# Designing a minibinder against a FecR domain protein

The target was a FecR protein domain-containing protein from Burkholderiales.

Target sequence: MQRLGCRVKPFGVKMPALSARRLFRTSPAVVLALAASVAAAQSPDIAPDTRAGTFKQVQGEVRLGGGDGRAVQPGEAVRAGERIRTGQDGAASMVLKDGTVMVLGPDSTADLSQYRFDSTTQEGNLLVELLQGSMRVVTGLLARVNPERFKVKTPTAVVGVRGTDFIVEANPRPEPLYYYLRHHWSDDSRLRR

Starting binder: MKIDLENPNTHIIEDGIEVWISEDGILYAKFGDNIISIELLKDAEVEFEPENDKSLEIKIKKI

The two are predicted to dock like this:
Amino acid sequence: MQRLGCRVKPFGVKMPALSARRLFRTSPAVVLALAASVAAAQSPDIAPDTRAGTFKQVQGEVRLGGGDGRAVQPGEAVRAGERIRTGQDGAASMVLKDGTVMVLGPDSTADLSQYRFDSTTQEGNLLVELLQGSMRVVTGLLARVNPERFKVKTPTAVVGVRGTDFIVEANPRPEPLYYYLRHHWSDDSRLRR
Amino acid sequence: MKIDLENPNTHIIEDGIEVWISEDGILYAKFGDNIISIELLKDAEVEFEPENDKSLEIKIKKI
């Protein structure tokens, strides 16, 4: 029933709620010592809501953040700049503000390096760095309106997309993609002579 | 489907996937309504496989 056409096997997990807000060193409301710069006085640079999206399904081992990270559970926010890691049994899906769906498969590491989407102007950009493993993307408004600003980067390539649905695999170990796909590609080397 | 990146005039249509290489050396693949561009940063092999009738799997292997 569920294995038709789906390459990701979600497993449920639970998580401790730990939020490390790297962006909150913002400032500087203080800067608004309003003196002569009153005309230059402006809202804080950091919007309170830097959320890029929300985890929807979480299976197995899934961690968010640097270092050991923290376990995540469905409903938890994902924010720009964060790293998502899945274990051997891990998988996670998340929906971004523009409707983009990302699904990380097992043994994956992805950095949501850049994400910005303004629902009013529909402008924004996304850069996801898939350092290892696999990720399925179902595009939302950001990619459909701004295809040039939607990129998935692996250690060896930058993938751009104009479309609706794709899966990218990258396995950066000492020839890690080679190991997993080598059994599929060993015949290929004979064919490419 | 596996792509021979040594041929600058590559233009292949197989299994509903159209693949070509632009003058700038960017690899393109079209499948259904999807157009994928791949700019290689390092030597790599690229394979495309249909996942279903609308989705394309892109496998990128370091050489």

All the structures and binding outcomes here were computed, and none was measured.

## The binder's fourth and sixth strands

The first variant combined I35G and K42Y. Binder Ile35, on the fourth strand, paired its backbone with target Arg162, while Lys42, in the following loop, lay against target Thr156 and hydrogen-bonded to its backbone. Think of this pair as a large downgrade to predicted binding. The contacts survived in a shifted pose, so they explained little. Glycine may have loosened the strand, though neither change was tested alone.

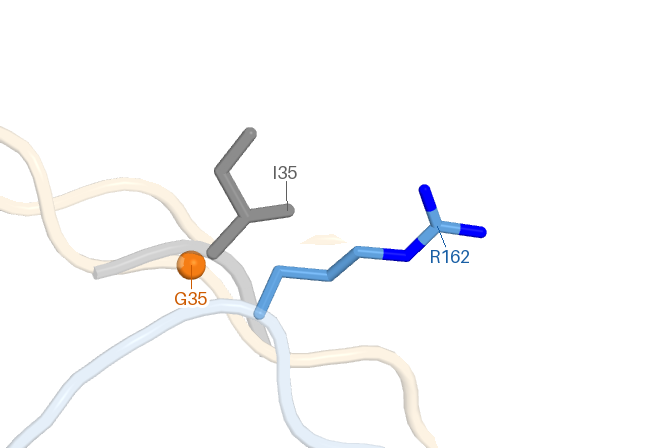
I35G beside target Arg162, with the old side chain in gray, the new residue in orange and the target in blue. Only one of the repeated predictions is pictured each time, with dashes for its possible hydrogen bonds; the text goes by what most predictions agree on, which may be fewer bonds.

Next came I35L alone, replacing the isoleucine that met target Arg162 only through its backbone. Given I35L, the variant was expected to surpass the incumbent in binding, and it was carried forward. Leu35 kept the backbone bond and also rested against Arg162, probably because leucine's shape better suited arginine's hydrocarbon stem. As the pose adjusted, binder Ile60 gained a backbone bond to target Asn171, and binder Ile58 left target Phe166.

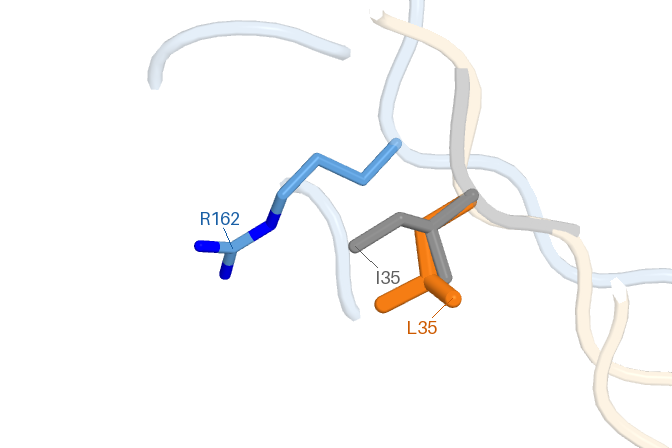
I35L beside target Arg162.

S55P and E57R changed the sixth strand, where Ser55 hydrogen-bonded to target Asp165 and Glu57 leaned on target Ile167. Introducing them gave a steep decline in modelled binding. The new residues merely grazed target residues 156 to 158, and binder Lys42 and Ala44 lost hold of target Thr156. Proline lacks an amide hydrogen and fits strands poorly, making it my main suspect, although arginine could have contributed.

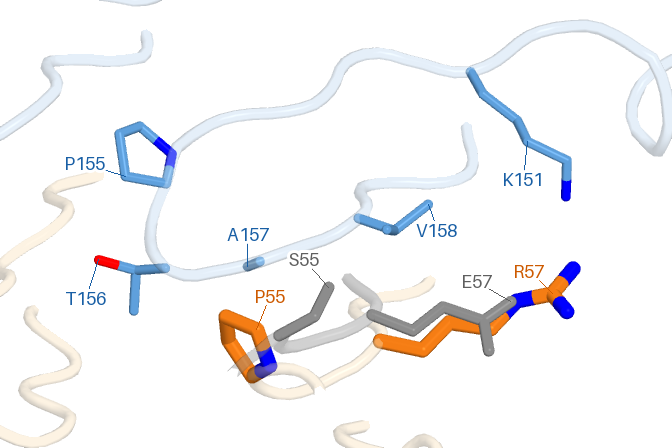
S55P and E57R, with target Lys151 and Pro155 through Val158.

L35A and K42H replaced the leucine resting on target Arg162 and the lysine bonded to target Thr156. My guess from the prediction was that they weakened binding greatly. Ala35 kept only the backbone bond, while His42 touched Thr156 without one, and binder Ala44 and Ser55 also lost packing. This fitted a need for a larger side chain at 35, without clearing the histidine.

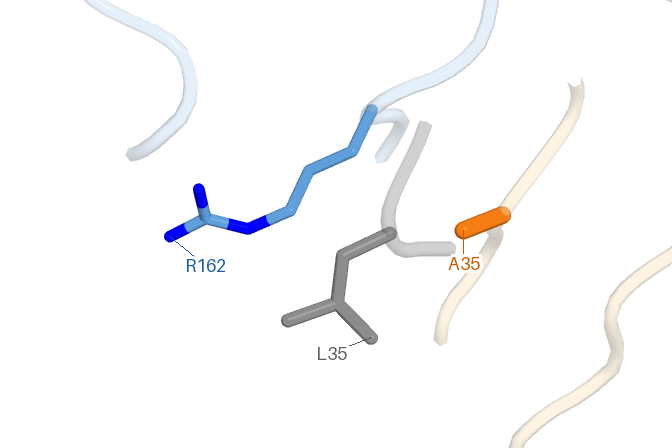
L35A beside target Arg162.

N34L came with D43Y. Binder Asn34 sat against target Gly163 and hydrogen-bonded to the backbones of Thr164 and Asp165, whereas loop residue Asp43 only brushed target Thr156. The thing to know about this pair is that it sharply weakened the predicted interaction. The binder could no longer be placed reliably, leaving no contacts to interpret. Leucine's side chain cannot replace asparagine's hydrogen bonds, but either change might have been responsible.

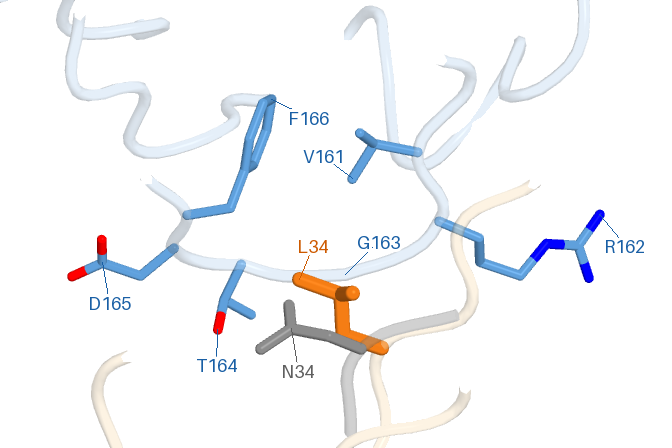
N34L laid onto the incumbent's pose, with target Val161 through Phe166.

K59I replaced a sixth-strand lysine that lay against target Glu169. The computed verdict: a heavy loss. In the shifted pose, Ile59 only skimmed target Gly160, and binder Ala44 left target Thr156. Lysine's positive charge may have helped position the strand beside the acidic glutamate.

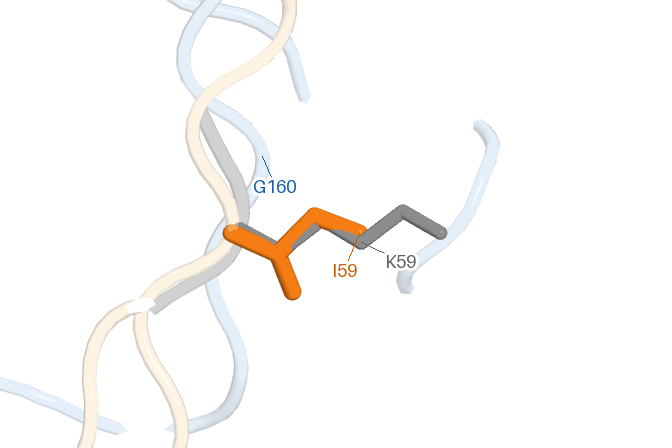
K59I with target Gly160.

N34Y and E39Y altered both ends of the fourth strand. Asn34 had engaged target residues 163 to 165, and Glu39 had paired backbones with target Val158. Think of the two tyrosines as a downgrade to expected binding. The binder docked differently, with Tyr34 at target Thr156 and Tyr39 bonded to target Ile167 and Arg182. The bulky rings perhaps favored another, poorer strand pairing.

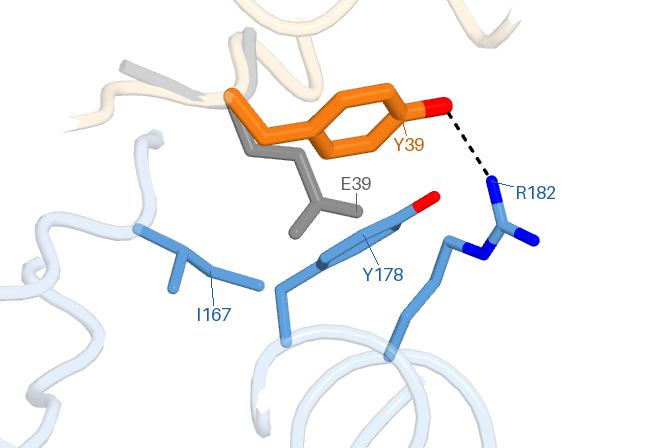
E39Y with target Ile167, Tyr178 and Arg182.

I38F and S55I changed one residue on each strand. Ile38 lightly touched target residues 157 to 159, and Ser55 hydrogen-bonded to target Asp165. Given both, the variant was expected to fall far short of the incumbent. Yet Phe38 met target Val159, Ile55 met target Asp165 and Ile167, and binder Ile58 regained target Phe166. The lost serine hydroxyl or strain from the added bulk may have outweighed this extra packing.

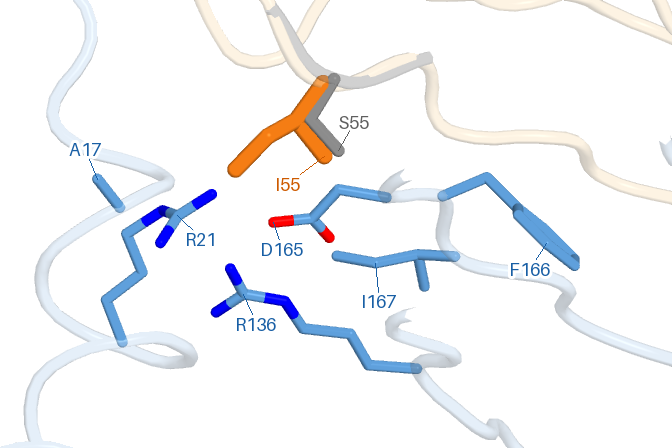
S55I with nearby target residues, including Arg136, Asp165, Phe166 and Ile167.

K61G and K62Q sat at the end of the sixth strand, where Lys61 grazed target Asn171 and Lys62 rested on target Thr156. Introducing them brought a decline in predicted binding. The binder adopted another pose, with Gly61 near target Arg162, and Gln62 bonded to that residue's backbone and touching Gly163. A more flexible strand end or the loss of positive charge could have undermined the original alignment.

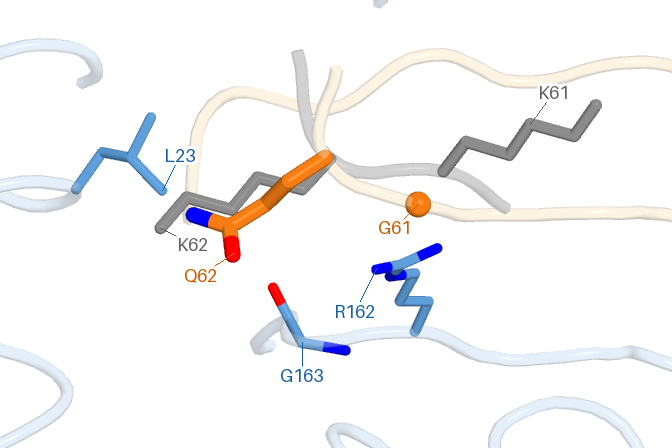
K61G and K62Q with target Leu23, Arg162 and Gly163.

N34M was paired with E57L. Asn34 hydrogen-bonded to the target backbone at 164 and 165, while Glu57 touched target Ile167 and sat near the like charge of Glu169. My reading of the prediction was that the pair strengthened binding, and both joined Leu35 in the incumbent. Met34 nestled against target Val161 and Gly163, and Leu57 against Ile167 and Glu169. Relieved repulsion and added nonpolar contact were both plausible reasons, though their shares could not be separated. Asparagine's hydrogen bonds were evidently dispensable here.

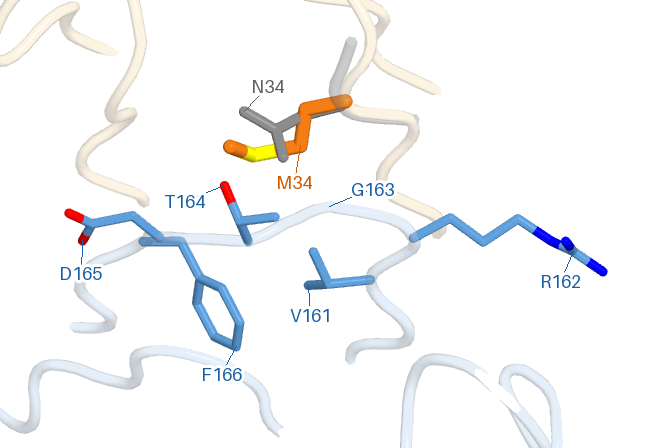
N34M with target Val161 through Phe166.

## The connecting loop, fifth strand and interface rim

D4N and E47D changed binder Asp4, a loop residue with no lasting target contact, and Glu47, on the fifth strand, which only brushed target Cys6. The thing to know is that they left the modelled interaction about where it was, and neither was kept. Neither new residue held on to the target. Binder Glu51 gained a salt bridge to target Arg136, and Lys59 reached target Pro172, without evident benefit.

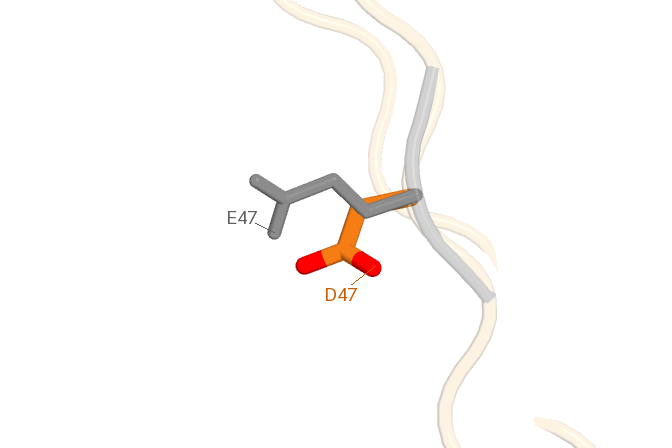
E47D, with no target residue close enough to draw.

L41P replaced a loop leucine that bonded to the backbone of target Thr156 and covered Thr156, Ala157 and Val158. The predicted verdict: a severe loss. No dependable pose emerged. Proline probably hurt by removing the backbone amide hydrogen, constraining the loop and giving up leucine's reach.

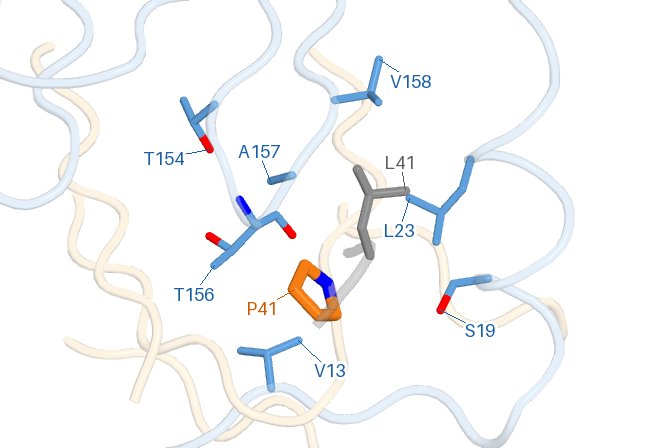
L41P laid onto the incumbent's pose, with target residues including Thr156, Ala157 and Val158.

L5P and K42E changed binder Leu5, a loop residue that grazed target Phe11, and Lys42, still bonded to target Thr156. Think of these as roughly neutral for predicted binding, so the incumbent stayed. Pro5 made no stable contact, Glu42 touched Thr156 without the backbone bond, and binder Lys61 gained contact with target Asn171. That position 42 tolerated a charge reversal hinted that shrinking residue 35 had driven the earlier paired losses, though rings at 42 might also have hurt.

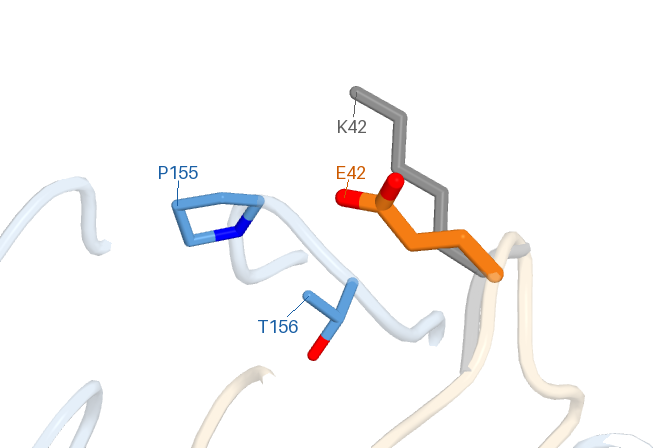
K42E with target Pro155 and Thr156.

E14S and E39G replaced Glu14, on the first strand and clear of the target, and Glu39, which paired backbones with target Val158. Given these changes, the variant was expected to bind less well than the incumbent. Ser14 stayed clear, Gly39 kept the bond, and binder Glu51 gained contact with target Arg182, so the contacts did not explain the loss. As at 35, glycine may have made the fourth strand too flexible.

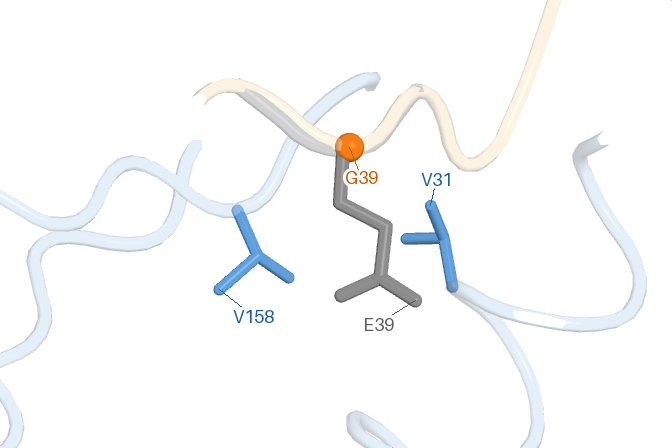
E39G with target Val31 and Val158.

V46I and E51I both lay on the fifth strand, where Val46 had no regular target partner and Glu51 touched target Ile167. Introducing them gave an improvement in computed binding, and both entered the incumbent. Ile51 lay against target Ile167 and Arg182 and hydrogen-bonded to Arg182 through its own backbone. Binder Met34 also reached target Phe166, while Lys59 left target Glu169. Nonpolar packing at 51 seemed the likelier cause, but Ile46, still away from the target, might have helped the fold.

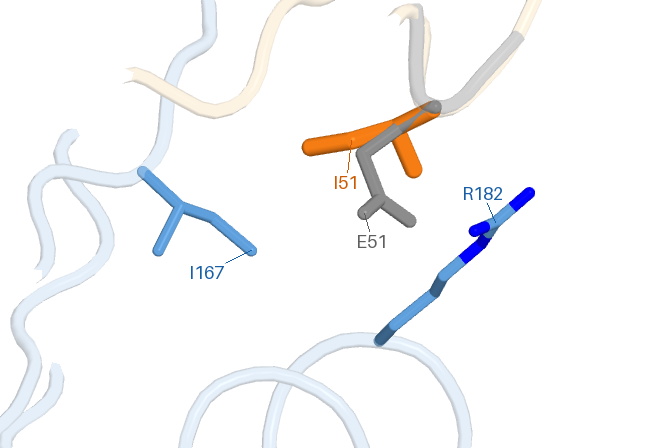
E51I with target Ile167 and Arg182.

E6K and S55T changed binder Glu6, a loop residue outside the interface, and Ser55, which rested on target Asp165. My guess from the model was that binding stayed about the same, and neither was retained. Lys6 found no steady partner. Thr55 hydrogen-bonded to Asp165 and touched target Ile167, while binder Ile51 lost its Ile167 contact, perhaps an even trade. Unlike proline or isoleucine, threonine preserved a hydroxyl, which may explain why it was tolerated.

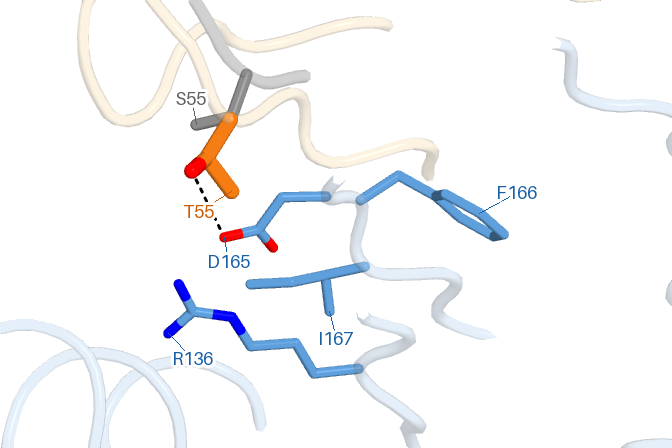
S55T with target Arg136, Asp165, Phe166 and Ile167.

A44F and I51Q replaced fifth-strand Ala44, against target Thr156, and Ile51, against target Ile167 and Arg182. The thing to know about this pair is that it greatly weakened the predicted interaction. Phe44 still touched Thr156, and Gln51 bonded to Arg182 but missed Ile167. Binder Met34 lost target Phe166, and new links from binder Asp53 to target Arg136 and from Leu56 to target Asp165 did not compensate. Either polarity at 51 or bulk at 44 could have spoiled the fit.

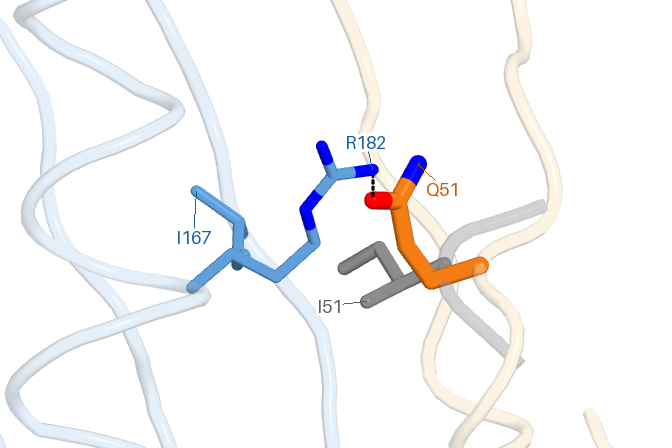
I51Q with target Ile167 and Arg182.

## The whole interface

The best design carried N34M, I35L, V46I, E51I and E57L. It was predicted to bind far better than the start, with a confidently modelled interface.

Final binder: MKIDLENPNTHIIEDGIEVWISEDGILYAKFGDMLISIELLKDAEIEFEPINDKSLLIKIKKI

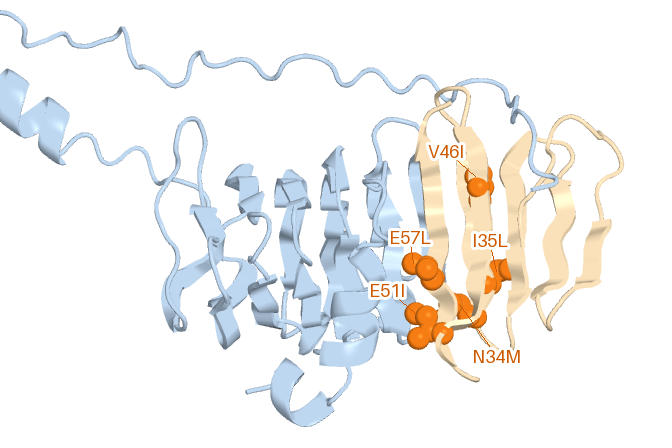
The final complex, with the target in pale blue, the binder in pale orange and the changed side chains as orange spheres.

The predictions favored a binder that paired backbones with two target strands. Binder residues 35, 37 and 39 bonded to target Arg162, Gly160 and Val158, while 56, 58 and 60 followed target Ile167, Glu169 and Asn171. Between those binder strands, Leu41 held the target around Thr156.

Around that framework, they favored medium-sized nonpolar side chains. The clearest cases were leucine at 35, against target Arg162, and leucine at 41. Methionine at 34 near target Val161 and Phe166, isoleucine at 51 near Ile167 and Arg182, and leucine at 57 near Ile167 and Tyr178 were supported only by paired changes. Some polar residues were worth keeping too: lysine at 59, and apparently a small hydroxyl side chain at 55 beside target Asp165.

They disfavored proline at 41 and, on the evidence of paired changes, proline or glycine in the pairing strands, a small residue at 35, and aromatic rings along the fourth strand and its following loop. New contacts alone did not ensure better predicted binding, and both variants that docked in a different way fared worse.